The target is a DUF4325 domain-containing protein from an uncultured Bacteroides species.

Target sequence: MKTIRLTQAHRGPNSTMFTGRKQGYQVREELKLNQCDKDREEYEISVPEGTTSFNPSFFLGLFYESICNLGGIDNFHEKYKITFEDEDPEVIKCLKEDIADNERQAVIEYNNRK

Starting minibinder: MRRKRKFYRKMNEQDFENFLEEIKMIIKMLEILEEQLEQAKDEKERKKVIELMFQVMEQFLRLMRRFLKMLELQ

This is the structural model for those sequences.
Amino acid sequence: MKTIRLTQAHRGPNSTMFTGRKQGYQVREELKLNQCDKDREEYEISVPEGTTSFNPSFFLGLFYESICNLGGIDNFHEKYKITFEDEDPEVIKCLKEDIADNERQAVIEYNNRK
Amino acid sequence: MRRKRKFYRKMNEQDFENFLEEIKMIIKMLEILEEQLEQAKDEKERKKVIELMFQVMEQFLRLMRRFLKMLELQ
Repeated sequence: MKTIRLTQAHRGPNSTMFTGRKQGYQVREELKLNQCDKDREEYEISVPEGTTSFNPSFFLGLFYESICNLGGIDNFHEKYKITFEDEDPEVIKCLKEDIADNERQAVIEYNNRK
Repeated sequence: MRRKRKFYRKMNEQDFENFLEEIKMIIKMLEILEEQLEQAKDEKERKKVIELMFQVMEQFLRLMRRFLKMLELQ
């Protein structure tokens, strides 16, 4: 399993939040996730320490096309594992809630295209 | 007051735009779910859509609390 690290630069200067659908898509292009989607590898996507929010718009910009390319949320989970570098259990809990909210939005949008 | 003036113009612009983008996405989700509710063929499907709408509303409340807390800390 290969590791892709999200960084503070992906949040923008002095930001603790991942925000913006355009920004998520730009990071997707930087990380070449279209190519990753099609290969035979599995990926860990690590969320950097100090992150306070992982917003739905950014998540969809980063991963919505992966969910489409892979044919749904279950296949996305088999391909990508999102992990958290932060050690504080309360921060991890909040970020996990963010990811659950983000995935719900992605599934709603994905099902609407069908 | 200096906190009020400086904080309002600088933080409110960017934080407000980020918040507005997320609100627009929530509205889009609710519009999608409203159409699915209209197209639901039985009460089982209607209940599922209504439950999703409540989950989206709970998500909105968490977003609102986080935004208000961020403003309070400034």

All structures and effects on binding described here are computed predictions, not measurements.

## Mutant 1

Changing binder Met29 to Thr and Gln59 to Ile is predicted to be very damaging. Thr29 still touches target Ile108 and swaps packing against Gln105 for a hydrogen bond. Nonpolar Ile59 cannot keep glutamine's hydrogen bonds to target Arg104 and Gln105, and the binder shifts position. Either mutation could be responsible.

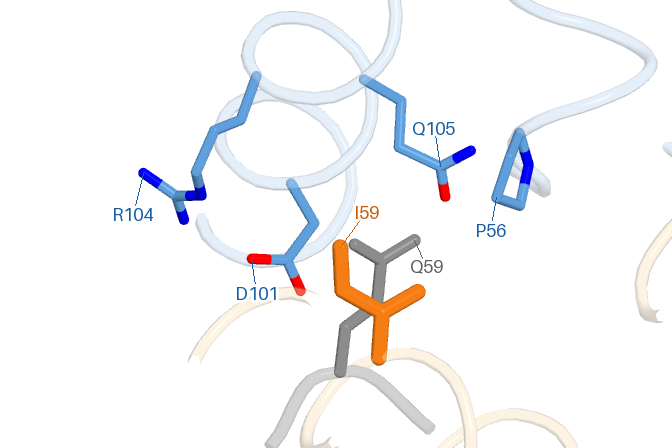
Binder Gln59 to Ile near target Pro56, Asp101, Arg104 and Gln105, with the old side chain gray, the new one orange and target residues blue. Dashes in these pictures mark polar contacts in a single prediction; a bond that most other predictions lack is treated as absent in the text.

## Mutant 2

With Asp15 to Glu and Met29 to Val in the starting binder, the modelled interaction gets stronger. Position 15 makes no lasting contact in either form, while valine keeps methionine's packing against target Gln105 and Ile108. A compact hydrophobic side chain may fit better there, though the mutations are not separated. This mutant becomes the incumbent, the design that further mutations build on.

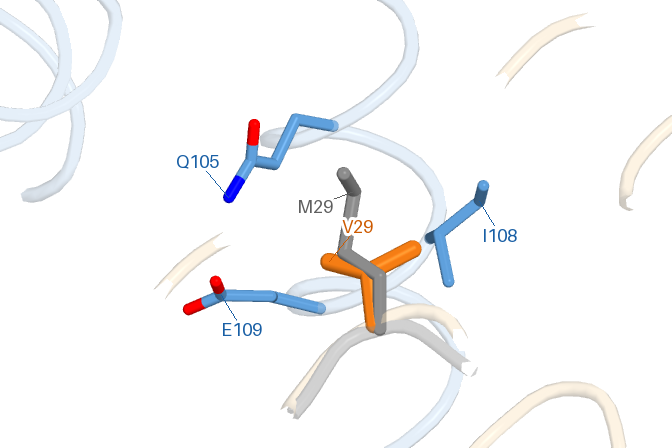
Binder Met29 to Val, with target Gln105, Ile108 and Glu109.

## Mutant 3

Binder Glu21 to Lys and Leu52 to Thr make the modelled interaction much weaker. Glu21 lies against target Gly20 and Ser57 and hydrogen-bonds to the backbone of Arg21. Lysine, whose side chain cannot accept such a bond, finds no stable partner. The smaller Thr52 also gives up most of leucine's contact with target Arg104.

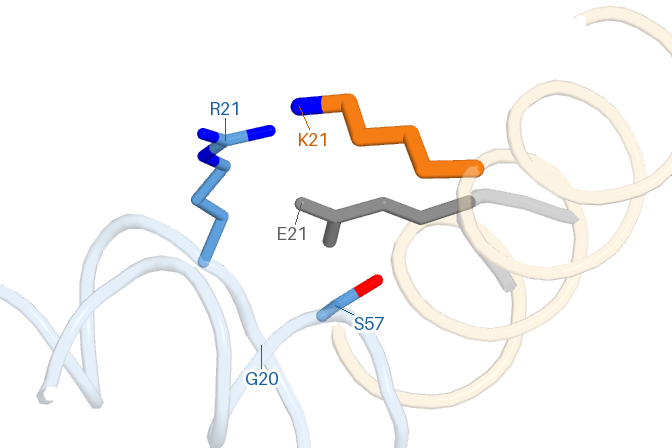
Binder Glu21 to Lys, beside target Gly20, Arg21 and Ser57.

## Mutant 4

Mutating binder Leu33 to Val and Arg66 to Ser is predicted to be highly damaging. Arg66 forms salt bridges with target Glu97 and Asp98, whereas the short, neutral serine only grazes Met17 and Ser53. Valine scarcely reaches target Ile108, which leucine rests against. Both lost charge pairing and looser packing may contribute.

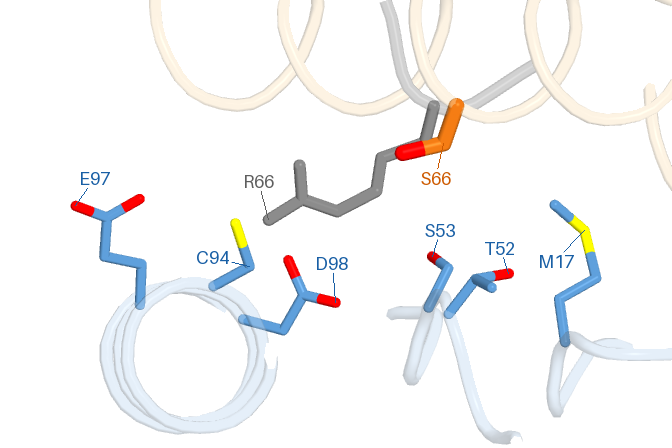
Binder Arg66 to Ser, with target Met17, Ser53, Cys94, Glu97 and Asp98.

## Mutant 5

After Glu21 to Ala and Glu22 to Thr in the binder, the modelled interaction gets far weaker. Ala21 has no persistent hold on the target. Glu22 hydrogen-bonds to target Thr19 and to Ser57, including its backbone, but threonine merely sits against Pro56. These neighbouring carboxylates seem to anchor the binder's first helix.

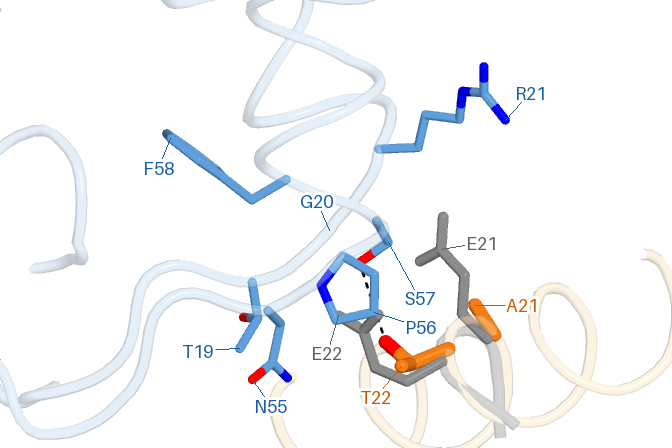
Binder Glu21 to Ala and Glu22 to Thr, among target Thr19, Gly20, Arg21, Pro56 and Ser57.

## Mutant 6

Changing binder Phe7 to Arg and Met25 to Asp is predicted to be advantageous. Position 7 lies in a loop and makes no regular target contact before or after. Met25 rests on target Pro56, Ser57 and Leu60. Aspartate keeps the Leu60 contact, hydrogen-bonds to Ser57 and forms a salt bridge with target Arg21, which plausibly outweighs repulsion from target Glu109 nearby. Binder Asn18 also gains hydrogen bonds to target Thr19 and Gln23. Both mutations pass into the new incumbent.

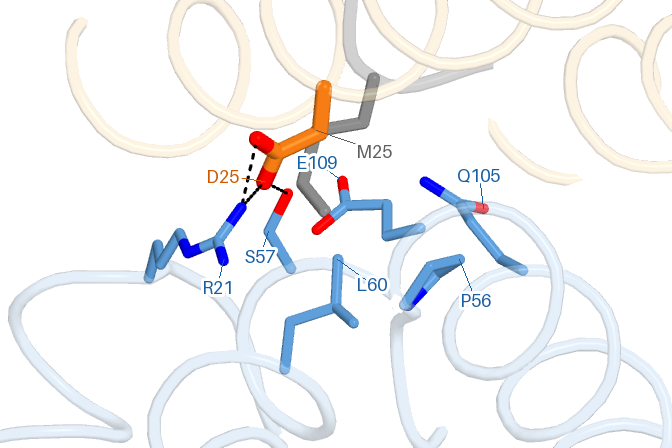
Binder Met25 to Asp, with target Arg21, Pro56, Ser57, Leu60 and Glu109.

## Mutant 7

Binder Glu21 to Lys, now paired with Gln55 to Arg, is predicted to be severely damaging. Lys21 loses glutamate's contacts with target Arg21 and Lys22. Arg55 leans on target Arg104 without the backbone hydrogen bond that Gln55 makes. Each mutation puts positive charge near positive target residues, a likely cost.

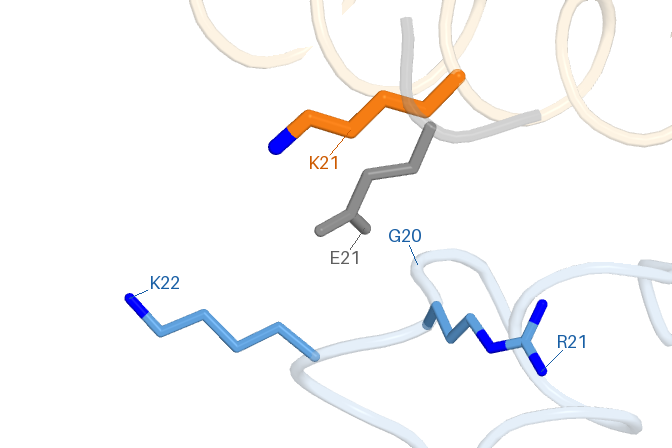
Binder Glu21 to Lys, near target Gly20, Arg21 and Lys22.

## Mutant 8

With binder Met1 to Ser and Glu22 to Ser, the modelled interaction gets much weaker. Neither residue at position 1 engages the target steadily, which points to position 22. Serine appears too short to replace glutamate's hydrogen bonds to target Ser57 or its packing against Pro56, so polarity alone does not seem enough.

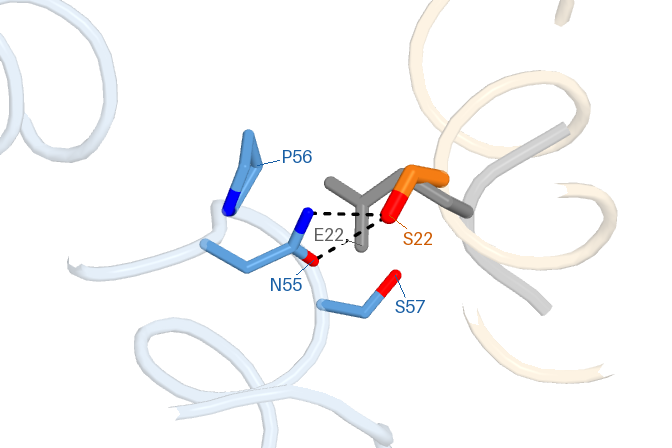
Binder Glu22 to Ser, with target Asn55, Pro56 and Ser57.

## Mutant 9

Exchanging binder Glu22 to Asp and Asp25 to Glu is predicted to be tolerated, with little net change. Asp22 preserves the hydrogen bonds to target Ser57 and also bonds to Asn55. Glu25 retains the salt bridge with target Arg21. In this pairing, the carboxylates seem to matter more than side-chain length. With no clear gain, the incumbent stays.

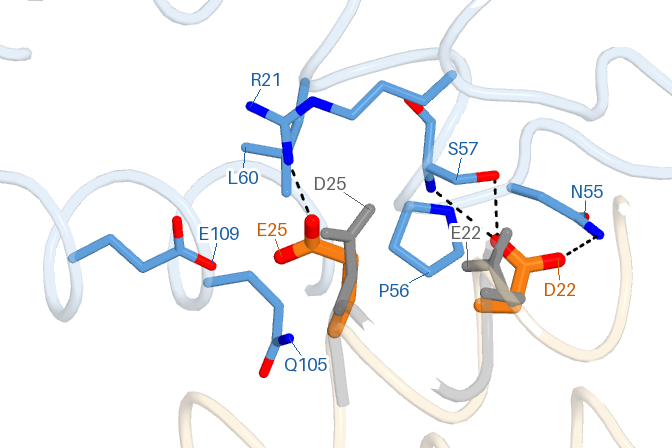
Binder Glu22 to Asp and Asp25 to Glu, among target Arg21, Asn55, Ser57, Leu60 and Glu109.

## Mutant 10

Combining binder Glu21 to Lys with Leu52 to Arg is predicted to be very damaging. The binder cannot be placed reliably, so there are no new contacts to interpret. In the incumbent, Glu21 touches target Arg21 and Lys22, and Leu52 touches target Arg104, making charge repulsion a reasonable guess.

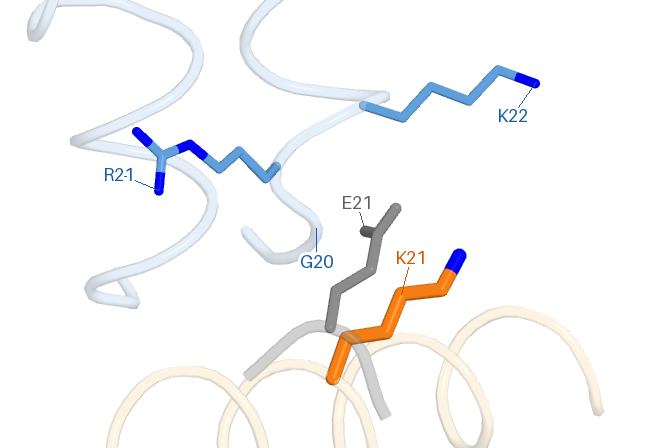
Binder Glu21 to Lys, shown with target Gly20, Arg21 and Lys22.

## Mutant 11

Binder Glu22 to Met and Gln55 to Glu leave the modelled interaction weaker. Methionine still touches target Pro56 and bonds through its own backbone to Ser57, but the carboxylate's hydrogen bonds are gone. Glu55 gains a salt bridge with target Arg104. That may soften the loss, although its separate effect is unknown.

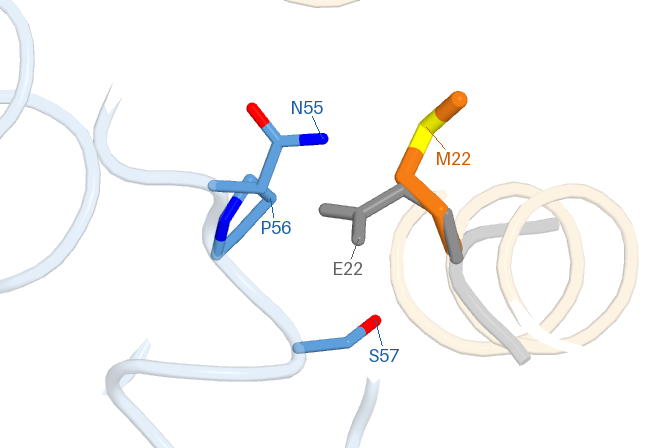
Binder Glu22 to Met, beside target Asn55, Pro56 and Ser57.

## Mutant 12

When the binder takes Ile32 to His and Val56 to Trp, the modelled interaction gets far weaker. No trustworthy arrangement of the complex emerges, so any explanation is tentative. Histidine may disturb isoleucine's packing against target Ile108, Glu109 and Asn112. Alternatively, tryptophan may be too bulky where Val56 just brushes target Arg104 and Ile108.

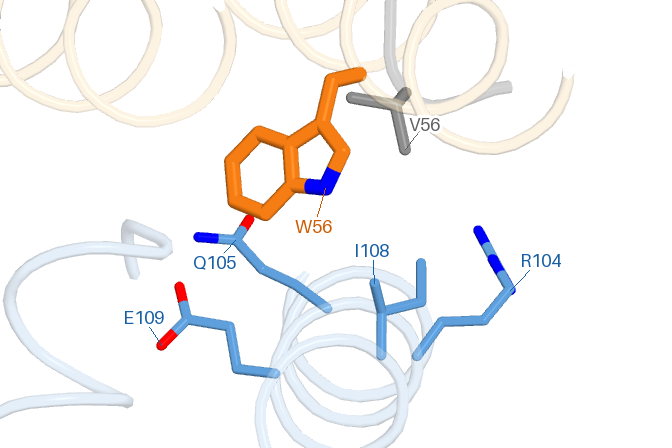
Binder Val56 to Trp, with target Arg104, Gln105, Ile108 and Glu109.

## Mutant 13

Binder Glu21 to Asn with Ile32 to Trp is predicted to be highly damaging. Trp32 touches the same target residues as isoleucine. Asn21, however, loses glutamate's hold on target Arg21, Lys22 and Ser57, and binder Asn18 loses its hydrogen bonds to target Thr19 and Gln23. The contacts implicate position 21 without clearing the tryptophan.

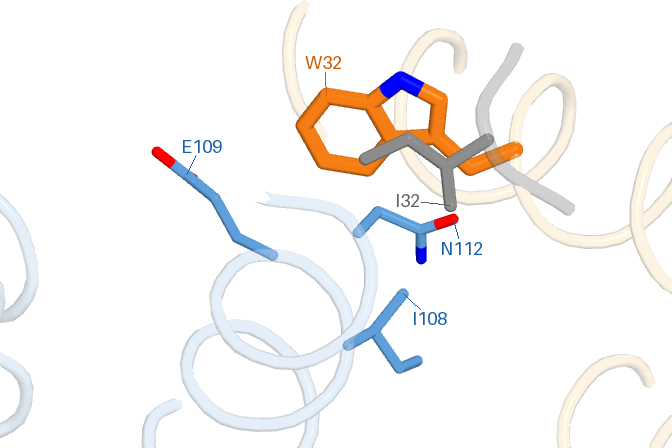
Binder Ile32 to Trp, near target Ile108, Glu109 and Asn112.

## Mutant 14

With binder Asn18 to Asp and Glu22 to Asp, the modelled interaction stays about the same. Asp18 keeps the contacts with target Thr19 and Gly20, though not the hydrogen bond to Gln23. Asp22 again bonds to target Asn55 and Ser57, supporting the idea that either acid can serve there. The incumbent is retained.

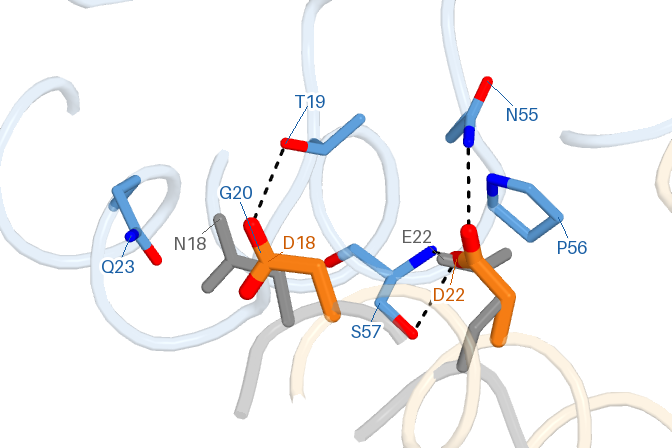
Binder Asn18 to Asp and Glu22 to Asp, with target Thr19, Gly20, Gln23, Asn55 and Ser57.

## Mutant 15

Changing binder Gln59 to Arg and Arg66 to Val makes the modelled interaction much weaker. Valine loses arginine's hydrogen bond to target Ser53 and its salt bridge with Asp98. Arg59 forms salt bridges with target Asp98 and Asp101, but the binder moves, and its Glu21 lets go of target Arg21. New charge pairs apparently need not compensate for disrupting established contacts.

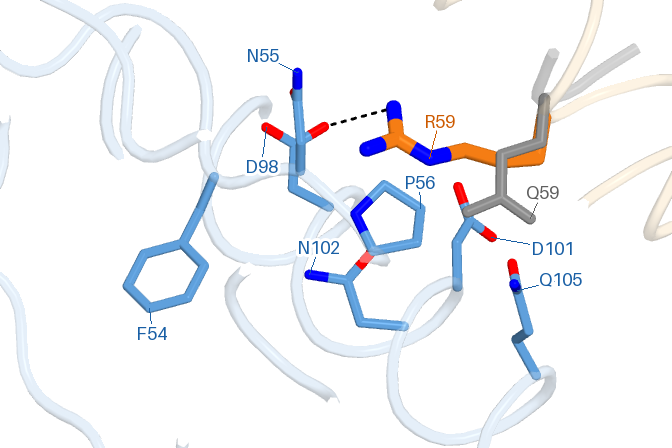
Binder Gln59 to Arg, among target Pro56, Asp98, Asp101 and Gln105.

## Mutant 16

Binder Lys28 to His and Val29 to Tyr are predicted to be tolerated, with no clear gain or loss. Histidine gives up lysine's salt bridge with target Glu109, but also removes a like charge from beside target Arg21. Tyrosine keeps the packing against target Gln105 and Ile108 and adds a hydrogen bond to Arg104. These effects may cancel, and the incumbent stays.

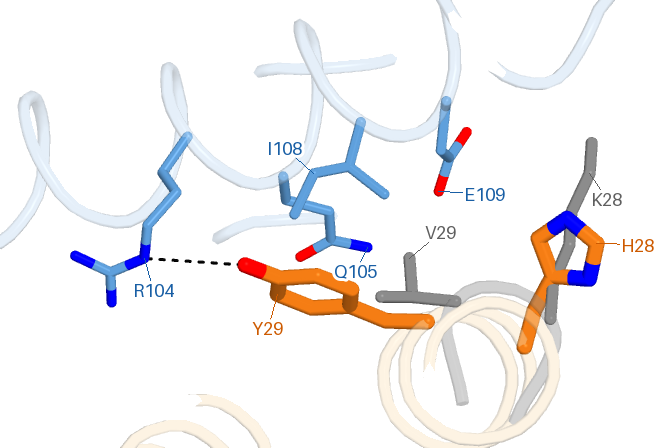
Binder Lys28 to His and Val29 to Tyr, with target Arg104, Gln105, Ile108 and Glu109.

## What the target wants

The best design is mutant 6, which carries Phe7 to Arg, Asp15 to Glu, Met25 to Asp and Met29 to Val. Its interface is confidently predicted, and its modelled interaction is far stronger than the starting binder's.

Final sequence: MRRKRKRYRKMNEQEFENFLEEIKDIIKVLEILEEQLEQAKDEKERKKVIELMFQVMEQFLRLMRRFLKMLELQ

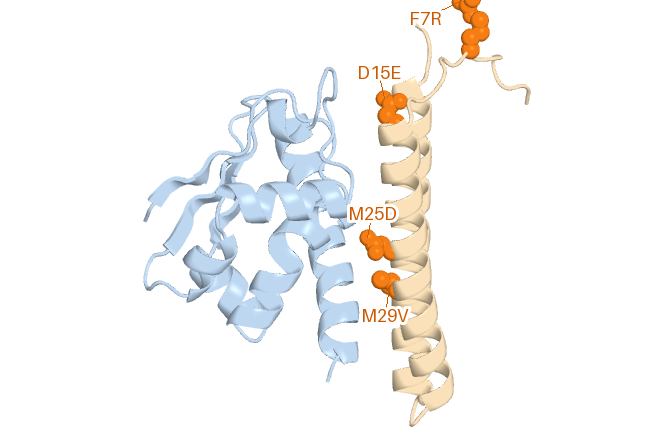
The whole final complex, with the target pale blue, the binder pale orange and side chains that differ from the start as orange spheres.

The predictions favor an acidic cluster on the binder's first helix. Glu21 meets the backbone of target Arg21, Glu or Asp at binder position 22 hydrogen-bonds to target Ser57, and an acid at binder position 25 pairs with the charge of target Arg21. Nearby, Asn or Asp at binder position 18 engages target Thr19 and Gly20.

Further along, they favor hydrophobic packing around target Ile108 by binder Val29, Ile32 and Leu33, with tyrosine tolerated at position 29 alongside His28. On the second helix, binder Gln59 hydrogen-bonds to target Arg104, while binder Arg62 and Arg66 pair with target Asp101 and Asp98, respectively. Arg62 is never mutated, so its role rests on contacts alone.

The predictions disfavor binders that replace Glu21, lose the carboxylate at position 22, shorten Arg66, or combine His32 with Trp56. Because every mutant carries a pair of mutations, these preferences are inferences. The best supported are the recurring ones: keep glutamate at binder position 21 and an acid at position 22.